Nanobody substitutions at a helical surface of HU-alpha

An aspartate on a helix of the DNA-binding protein HU-alpha from Halomonadaceae lay against the second binding loop (CDR2) of the nanobody examined here. Every structure described below was predicted by computer, and every outcome was likewise calculated rather than measured.

Target sequence: MRKPELAAAIAERADLSKDKASQVLNVILDEITGSVSDGKDVSLIGFGTFTVRERAARTGKNPQTGEPLTIPASKTVAFKPGKGLKDAVTK

Starting nanobody: EVQLAESGGGLVEPGGSLRLSCAASGRGFHILTMGWGRQAPGKQRELVATIGFFGATNYVDSVKGRFTISRDNAKNTVYLQMNSLKPEDTAVYYCNAVGRRSSGPKEESWGQGTQVTVSS

Folding the sequences together gives this model.
Amino acid sequence: MRKPELAAAIAERADLSKDKASQVLNVILDEITGSVSDGKDVSLIGFGTFTVRERAARTGKNPQTGEPLTIPASKTVAFKPGKGLKDAVTK
Amino acid sequence: EVQLAESGGGLVEPGGSLRLSCAASGRGFHILTMGWGRQAPGKQRELVATIGFFGATNYVDSVKGRFTISRDNAKNTVYLQMNSLKPEDTAVYYCNAVGRRSSGPKEESWGQGTQVTVSS
Repeated sequence: MRKPELAAAIAERADLSKDKASQVLNVILDEITGSVSDGKDVSLIGFGTFTVRERAARTGKNPQTGEPLTIPASKTVAFKPGKGLKDAVTK
Repeated sequence: EVQLAESGGGLVEPGGSLRLSCAASGRGFHILTMGWGRQAPGKQRELVATIGFFGATNYVDSVKGRFTISRDNAKNTVYLQMNSLKPEDTAVYYCNAVGRRSSGPKEESWGQGTQVTVSS
């Protein structure tokens, strides 16, 4: 299932126009993106949590010289499935 | 740094149409929100339309139904289709982008502006 098919399902099941359903889906995605880009989780109880994992800057070694160098901080995005979603798969 | 290049401004009669475009460039910068602001003479700059990376749009009431914002993420380009233009739409229109580098803070950027004049 791709984004347009999901929007069509929303339109049908929620009795919305296709344009309105597409806007709703876009808002959901943009709000999740904005929150996680700010380092804040989006938790949907029973479904799952969109979260950011951070790694602090650390010291490594230059492999050519052996001298210390700084490895910069990094961030990754993750999804932690909730019970309702996991139960739907593993029943 | 993000660089924003606007185009499409000009002189148009009331009821006319213009299409603004703005290309964003800057490697390593992930653009989340793009938009258009305007500043009329003697007034503060105001955002009139915004669009999120996945296409969520917002408009101020004075342009709803007349202006349509869109974006092409592959080109990092935002467009503003302005229809049914009125003299009160006369302003310098500025491209706006909000994004961030890797682990850096969110940054907001504005373009140099393009003049839109609506008069008889």

Residues are numbered sequentially along each chain, not by an antibody convention. The aspartate, target D30, was hydrogen-bonded to the backbone of nanobody residues 53 to 56. Further along the target, D38 formed salt bridges with R100 and K106 of the nanobody's CDR3. Substitutions always refer to the nanobody, and each variant was compared with the template, the best design up to that point.

1. The first variant combined F54S and A56Y in CDR2 with S103D in CDR3. F54 had rested on target L29 and D30, its backbone bonding to K3, N26 and D30. A56 had fitted against target N26, V27 and D30, while S103 only grazed A73 and K75. The variant ranked far worse, and no reliable binding geometry emerged. Lost hydrophobic contact at 54 or crowding at 56 could have been responsible, but the three substitutions were not separated.

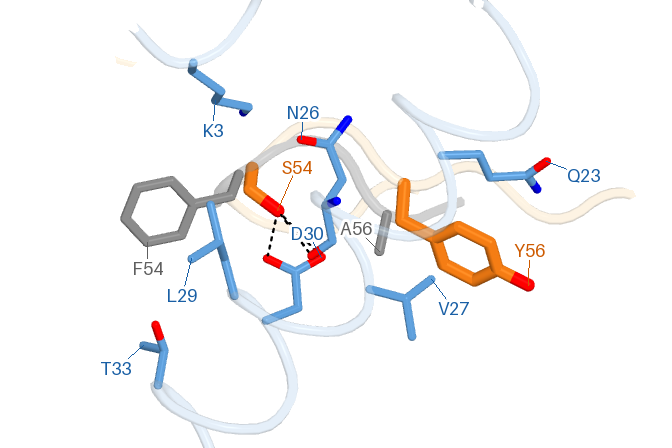
F54S and A56Y are shown near target K3, N26, V27, L29 and D30, with old side chains in gray, new ones in orange and target residues in blue. These views use one predicted model apiece and draw its polar contacts as dashes; some don't hold up in repeat predictions, and the text doesn't count them.

2. A56S was made alone, adding a hydroxyl to the methyl group that faced target N26, V27 and D30. The ranking was essentially unchanged, and the template stood. Serine preserved the alanine's contacts and added a hydrogen bond to D30. Such a bond may gain little if it merely replaces bonds to water.

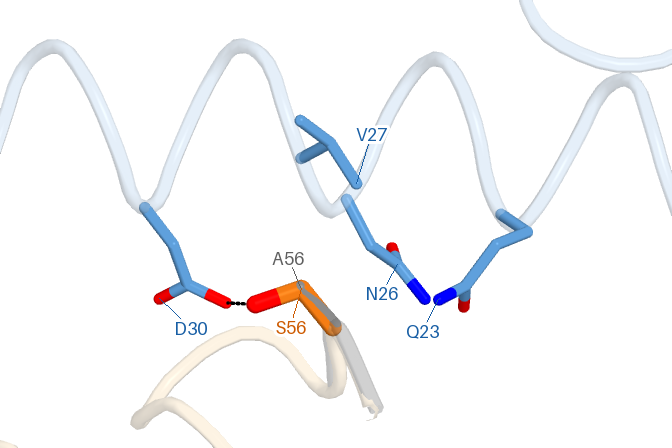
A56S is shown with target Q23, N26, V27 and D30.

3. T57N altered a CDR2 residue whose backbone bonded to target Q23. The variant was neither a better nor a poorer predicted binder and was not retained. Asparagine kept the same bond, as might be expected of a contact made by the main chain.

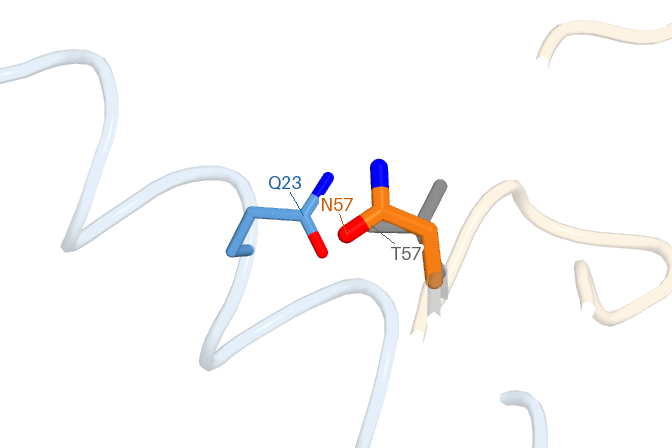
T57N is shown beside target Q23.

4. L32E placed a charge in CDR1, where leucine had brushed target T33 and S37. The substitution was computed to be neutral and was set aside. Glutamate barely reached S37, suggesting a peripheral position. Nanobody R100 no longer lay near the like-charged target K75, without evident benefit.

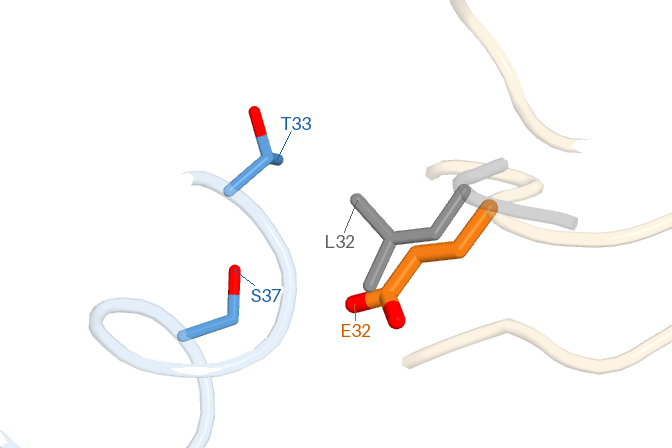
L32E is shown with target T33 and S37.

5. A56S was next combined with T57Y and S102Y. A56 had lain against target N26, V27 and D30, T57 had bonded to Q23 through its backbone, and S102 in CDR3 had lacked any persistent contact. This variant was a better predicted binder and became the template. S56 again bonded to D30, Y57 added side-chain contact with Q23, and Y102 remained free of the target. R100 also left the vicinity of target K75. The tyrosine against Q23 may have helped, but no variant isolated it.

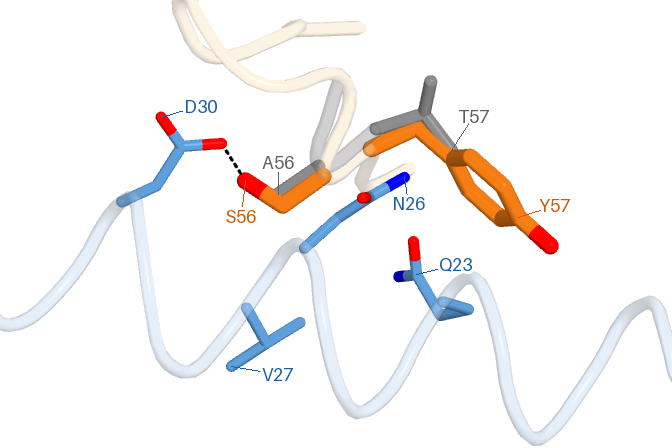
A56S and T57Y are shown with target Q23, N26, V27 and D30.

6. G55S gave a side chain to a CDR2 glycine whose backbone bonded to target D30. The variant ranked level with the template, which was kept. The bond persisted, so the loop apparently had room for a small side chain here.

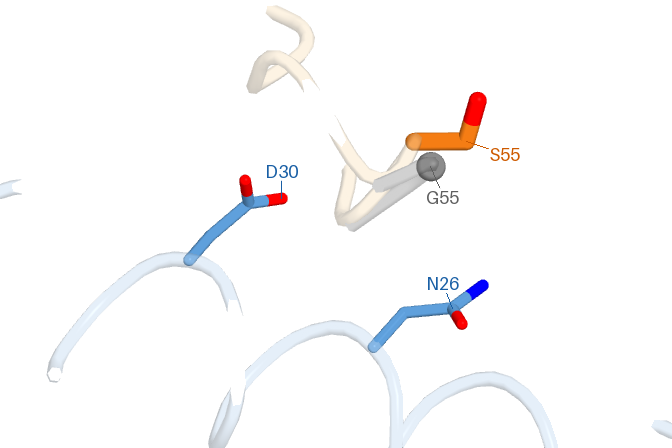
G55S is shown with target N26 and D30.

7. G52I replaced another CDR2 glycine, which had only marginal contact with target D30. The substitution was computed to be strongly unfavorable, and the nanobody could no longer be placed with confidence. So little contact does not explain so large an effect. A bulky, branched side chain may have distorted the adjoining stretch of backbone that held D30.

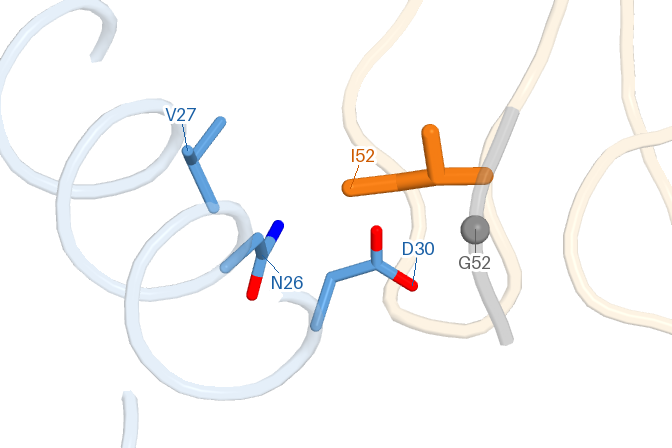
G52I is shown with target N26, V27 and D30.

8. F53L exchanged an aromatic side chain for an aliphatic one at a residue that met target D30 through its backbone. Predicted binding hardly changed, and F53 stayed. Leucine maintained the hydrogen bond, implying that the ring had contributed little.

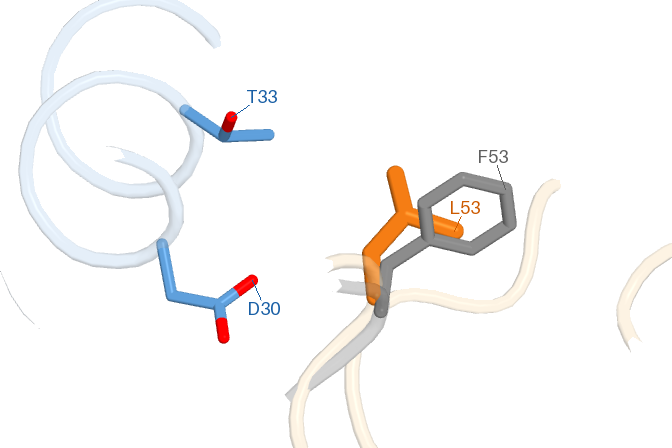
F53L is shown with target D30 and T33.

9. S56I changed the serine that nestled against target N26 and V27 and bonded to D30. The result was a far poorer predicted binder, with no dependable model of the complex. Since alanine and serine had been interchangeable, size was a likelier cause than loss of the hydroxyl. The earlier variant containing A56Y was consistent with a cramped position.

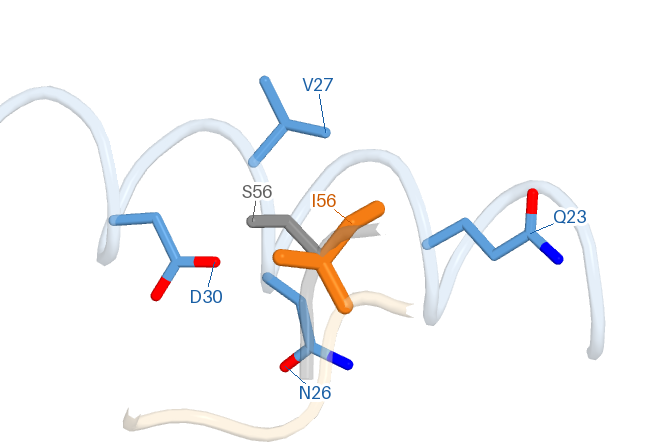
S56I is shown with target Q23, N26, V27 and D30.

10. L32Q, G52P and F54L were introduced together. L32 had skimmed target T33 and S37, G52 had scarcely reached D30, and F54 had covered L29 and D30 while its backbone bonded to K3, N26 and D30. The variant ranked far worse and yielded no credible docked arrangement. Proline may have deformed CDR2, or leucine may have covered the helix less well than a ring; their effects could not be distinguished.

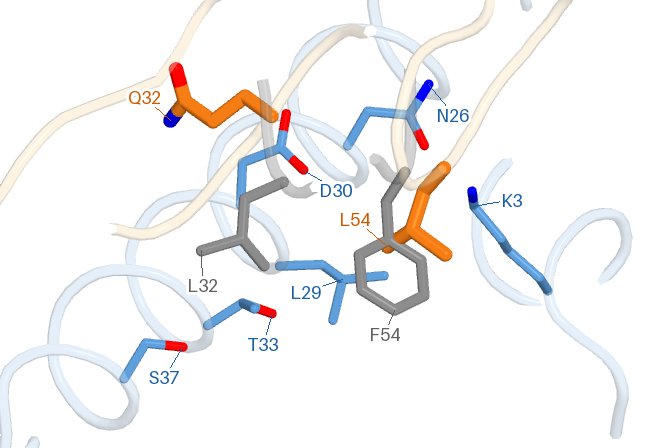
F54L and L32Q are shown with target K3, N26, L29, D30, T33 and S37.

11. This variant carried Y57Q, Y102F and K106A. Y57 had leaned on target Q23, Y102 had made no lasting contact, and K106 had paired with target D38. It was predicted to bind more weakly and was dropped. Q57 kept only the backbone bond to Q23, and neither F102 nor A106 engaged the target, although R100 gained contact with S37. The lost packing and salt bridge may have mattered in combination, but neither was tested alone.

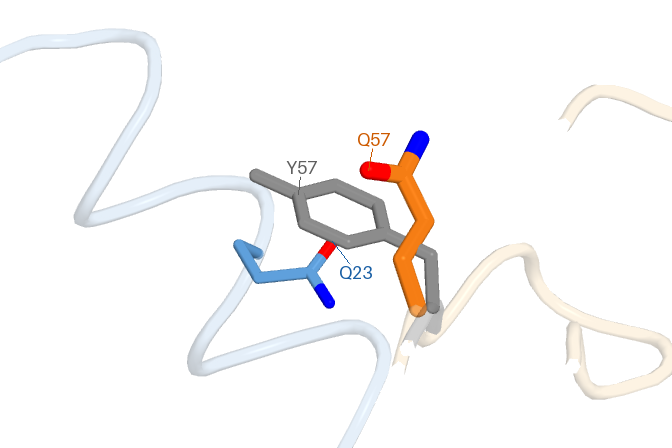
Y57Q is shown beside target Q23.

12. F54W enlarged the ring that lay on target L29 and D30. The substitution was predicted to stabilize the complex and entered the template. Tryptophan preserved that packing and the backbone bonds, and added a hydrogen bond to target T33. Its indole probably suited the spot by offering both a broad hydrophobic face and an NH donor, which phenylalanine lacks.

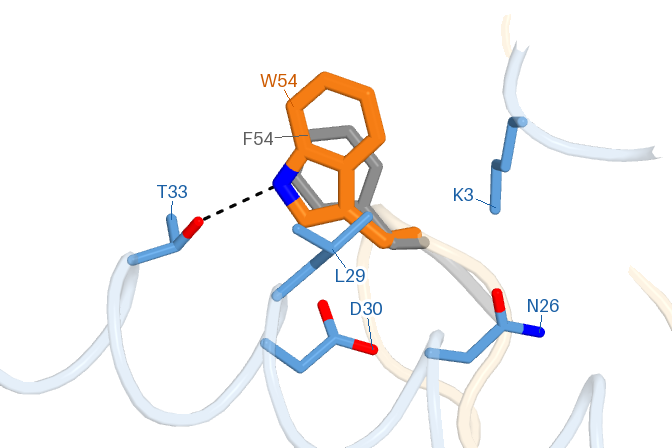
F54W is shown with target K3, N26, L29, D30 and T33.

13. Y102T shortened a CDR3 side chain that had no consistent partner on the target. The variant ranked about the same, so tyrosine remained. Threonine was equally unengaged, and a new hydrogen bond from R100 to target S37 brought no clear advantage.

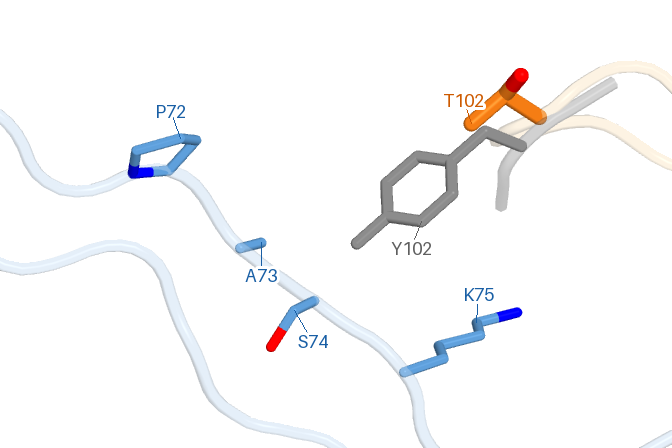
Y102T is shown with target P72, A73, S74 and K75.

14. Y57T, R100K and Y102D were combined. Y57 had contacted target Q23, and Y102 had been free. R100 had bonded to the backbone of target S37 and paired with D38, close to the like charge of K75. The combination was computed to be neutral and was not adopted. T57 lost the packing on Q23, K100 kept the S37 bond but lost the salt bridge, and D102 found no partner. K106 gained a bond to the backbone of target G34. Either this compensated, or the lost contacts were worth little, a caution against crediting Y57 alone for the earlier gain.

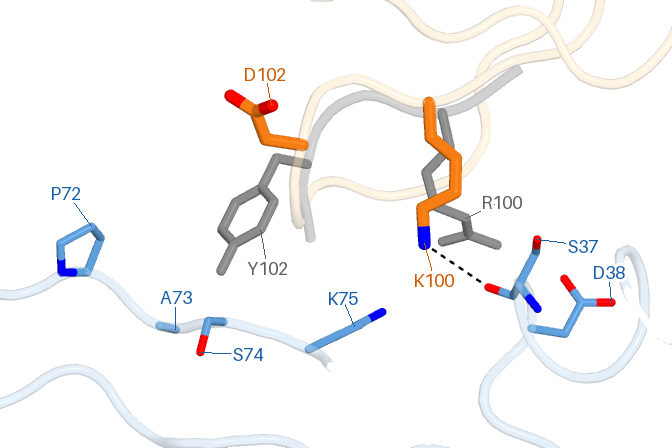
R100K and Y102D are shown with target S37, D38 and P72 to K75.

15. S103K lengthened a CDR3 residue that had only glanced off target A73 and S74. The variant was predicted to bind more tightly and became the template. K103 formed a salt bridge with target E54, lay against G39 and made a backbone-to-backbone bond with S37. R100 now pressed on target S37 and D38, and Y102 reached S37, while K106 lost its bridge to D38 and S56 its packing on D30. The long, positive side chain probably helped to reseat CDR3 by reaching the acidic strand residue.

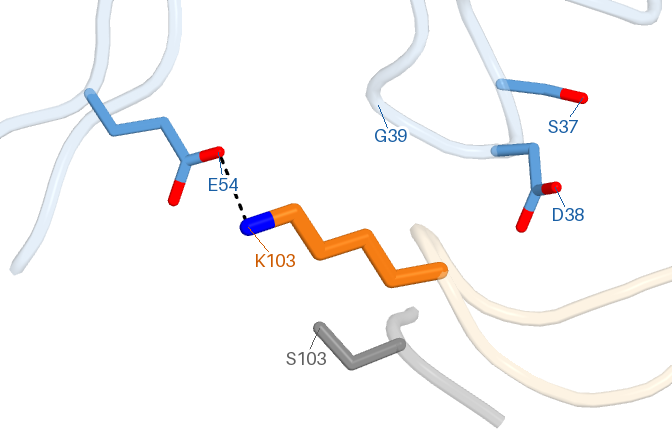
S103K is shown with target S37, D38, G39 and E54, with the old nanobody laid onto the new pose.

16. R100Y, K103E and G104I were made together in CDR3. R100 had lain on target S37 and paired with D38, K103 had engaged S37, G39 and E54, and G104 had just touched D38. The variant ranked worse and was discarded. Y100 retained only contact with S37, and neither E103 nor I104 held the target. Y102 shifted from target S37, G39 and V52 to A73 and S74. Removing positive charges and adding a negative one near two acidic target residues was a plausible cause, though the substitutions were not assessed singly.

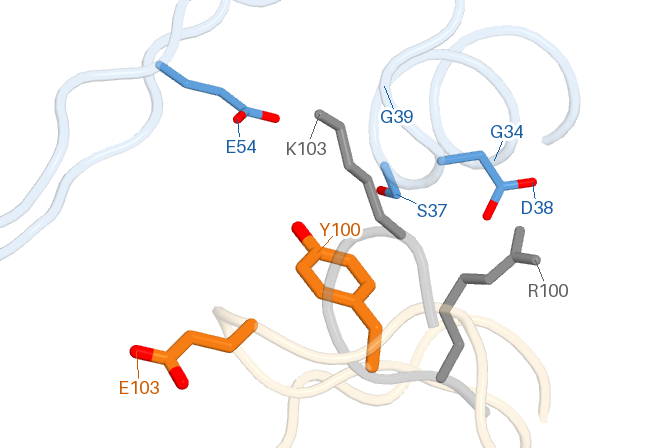
R100Y and K103E are shown with target G34, S37, D38, G39 and E54.

The best design overall was variant 15, carrying F54W, A56S, T57Y, S102Y and S103K. It ranked far better than the starting nanobody, although its predicted interface was only moderately confident.

Final nanobody: EVQLAESGGGLVEPGGSLRLSCAASGRGFHILTMGWGRQAPGKQRELVATIGFWGSYNYVDSVKGRFTISRDNAKNTVYLQMNSLKPEDTAVYYCNAVGRRYKGPKEESWGQGTQVTVSS

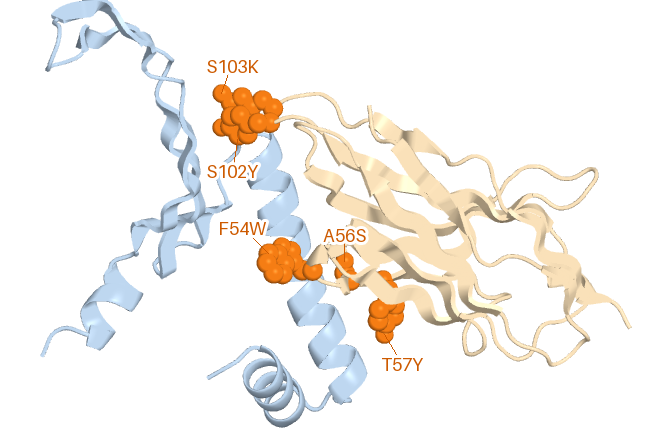
The whole final complex is shown with the target in pale blue, the nanobody in pale orange and the side chains that differ from the start as orange spheres.

The predictions favored a CDR2 whose backbone could bond to target D30, with a large aromatic residue at nanobody position 54, best of all tryptophan, covering L29 and bonding to T33. Position 56 needed a small side chain, alanine or serine, against target N26 and V27, and glycine was the safe choice at 52. Positions 53, 55 and 57, which bonded through the backbone, tolerated the modest changes tried; the benefit of Y57 against target Q23 remained uncertain.

In CDR3, the predictions favored lysine at 103, facing target E54. The best model also had R100 paired with target D38 and Y102 spread over S37, G39, V52, E54 and K75, though neither was shown to be essential. Bulk at 52 or 56 was the clearest thing to avoid. On weaker evidence from combined substitutions, so were loss of the ring at 54 and a negative charge at 103.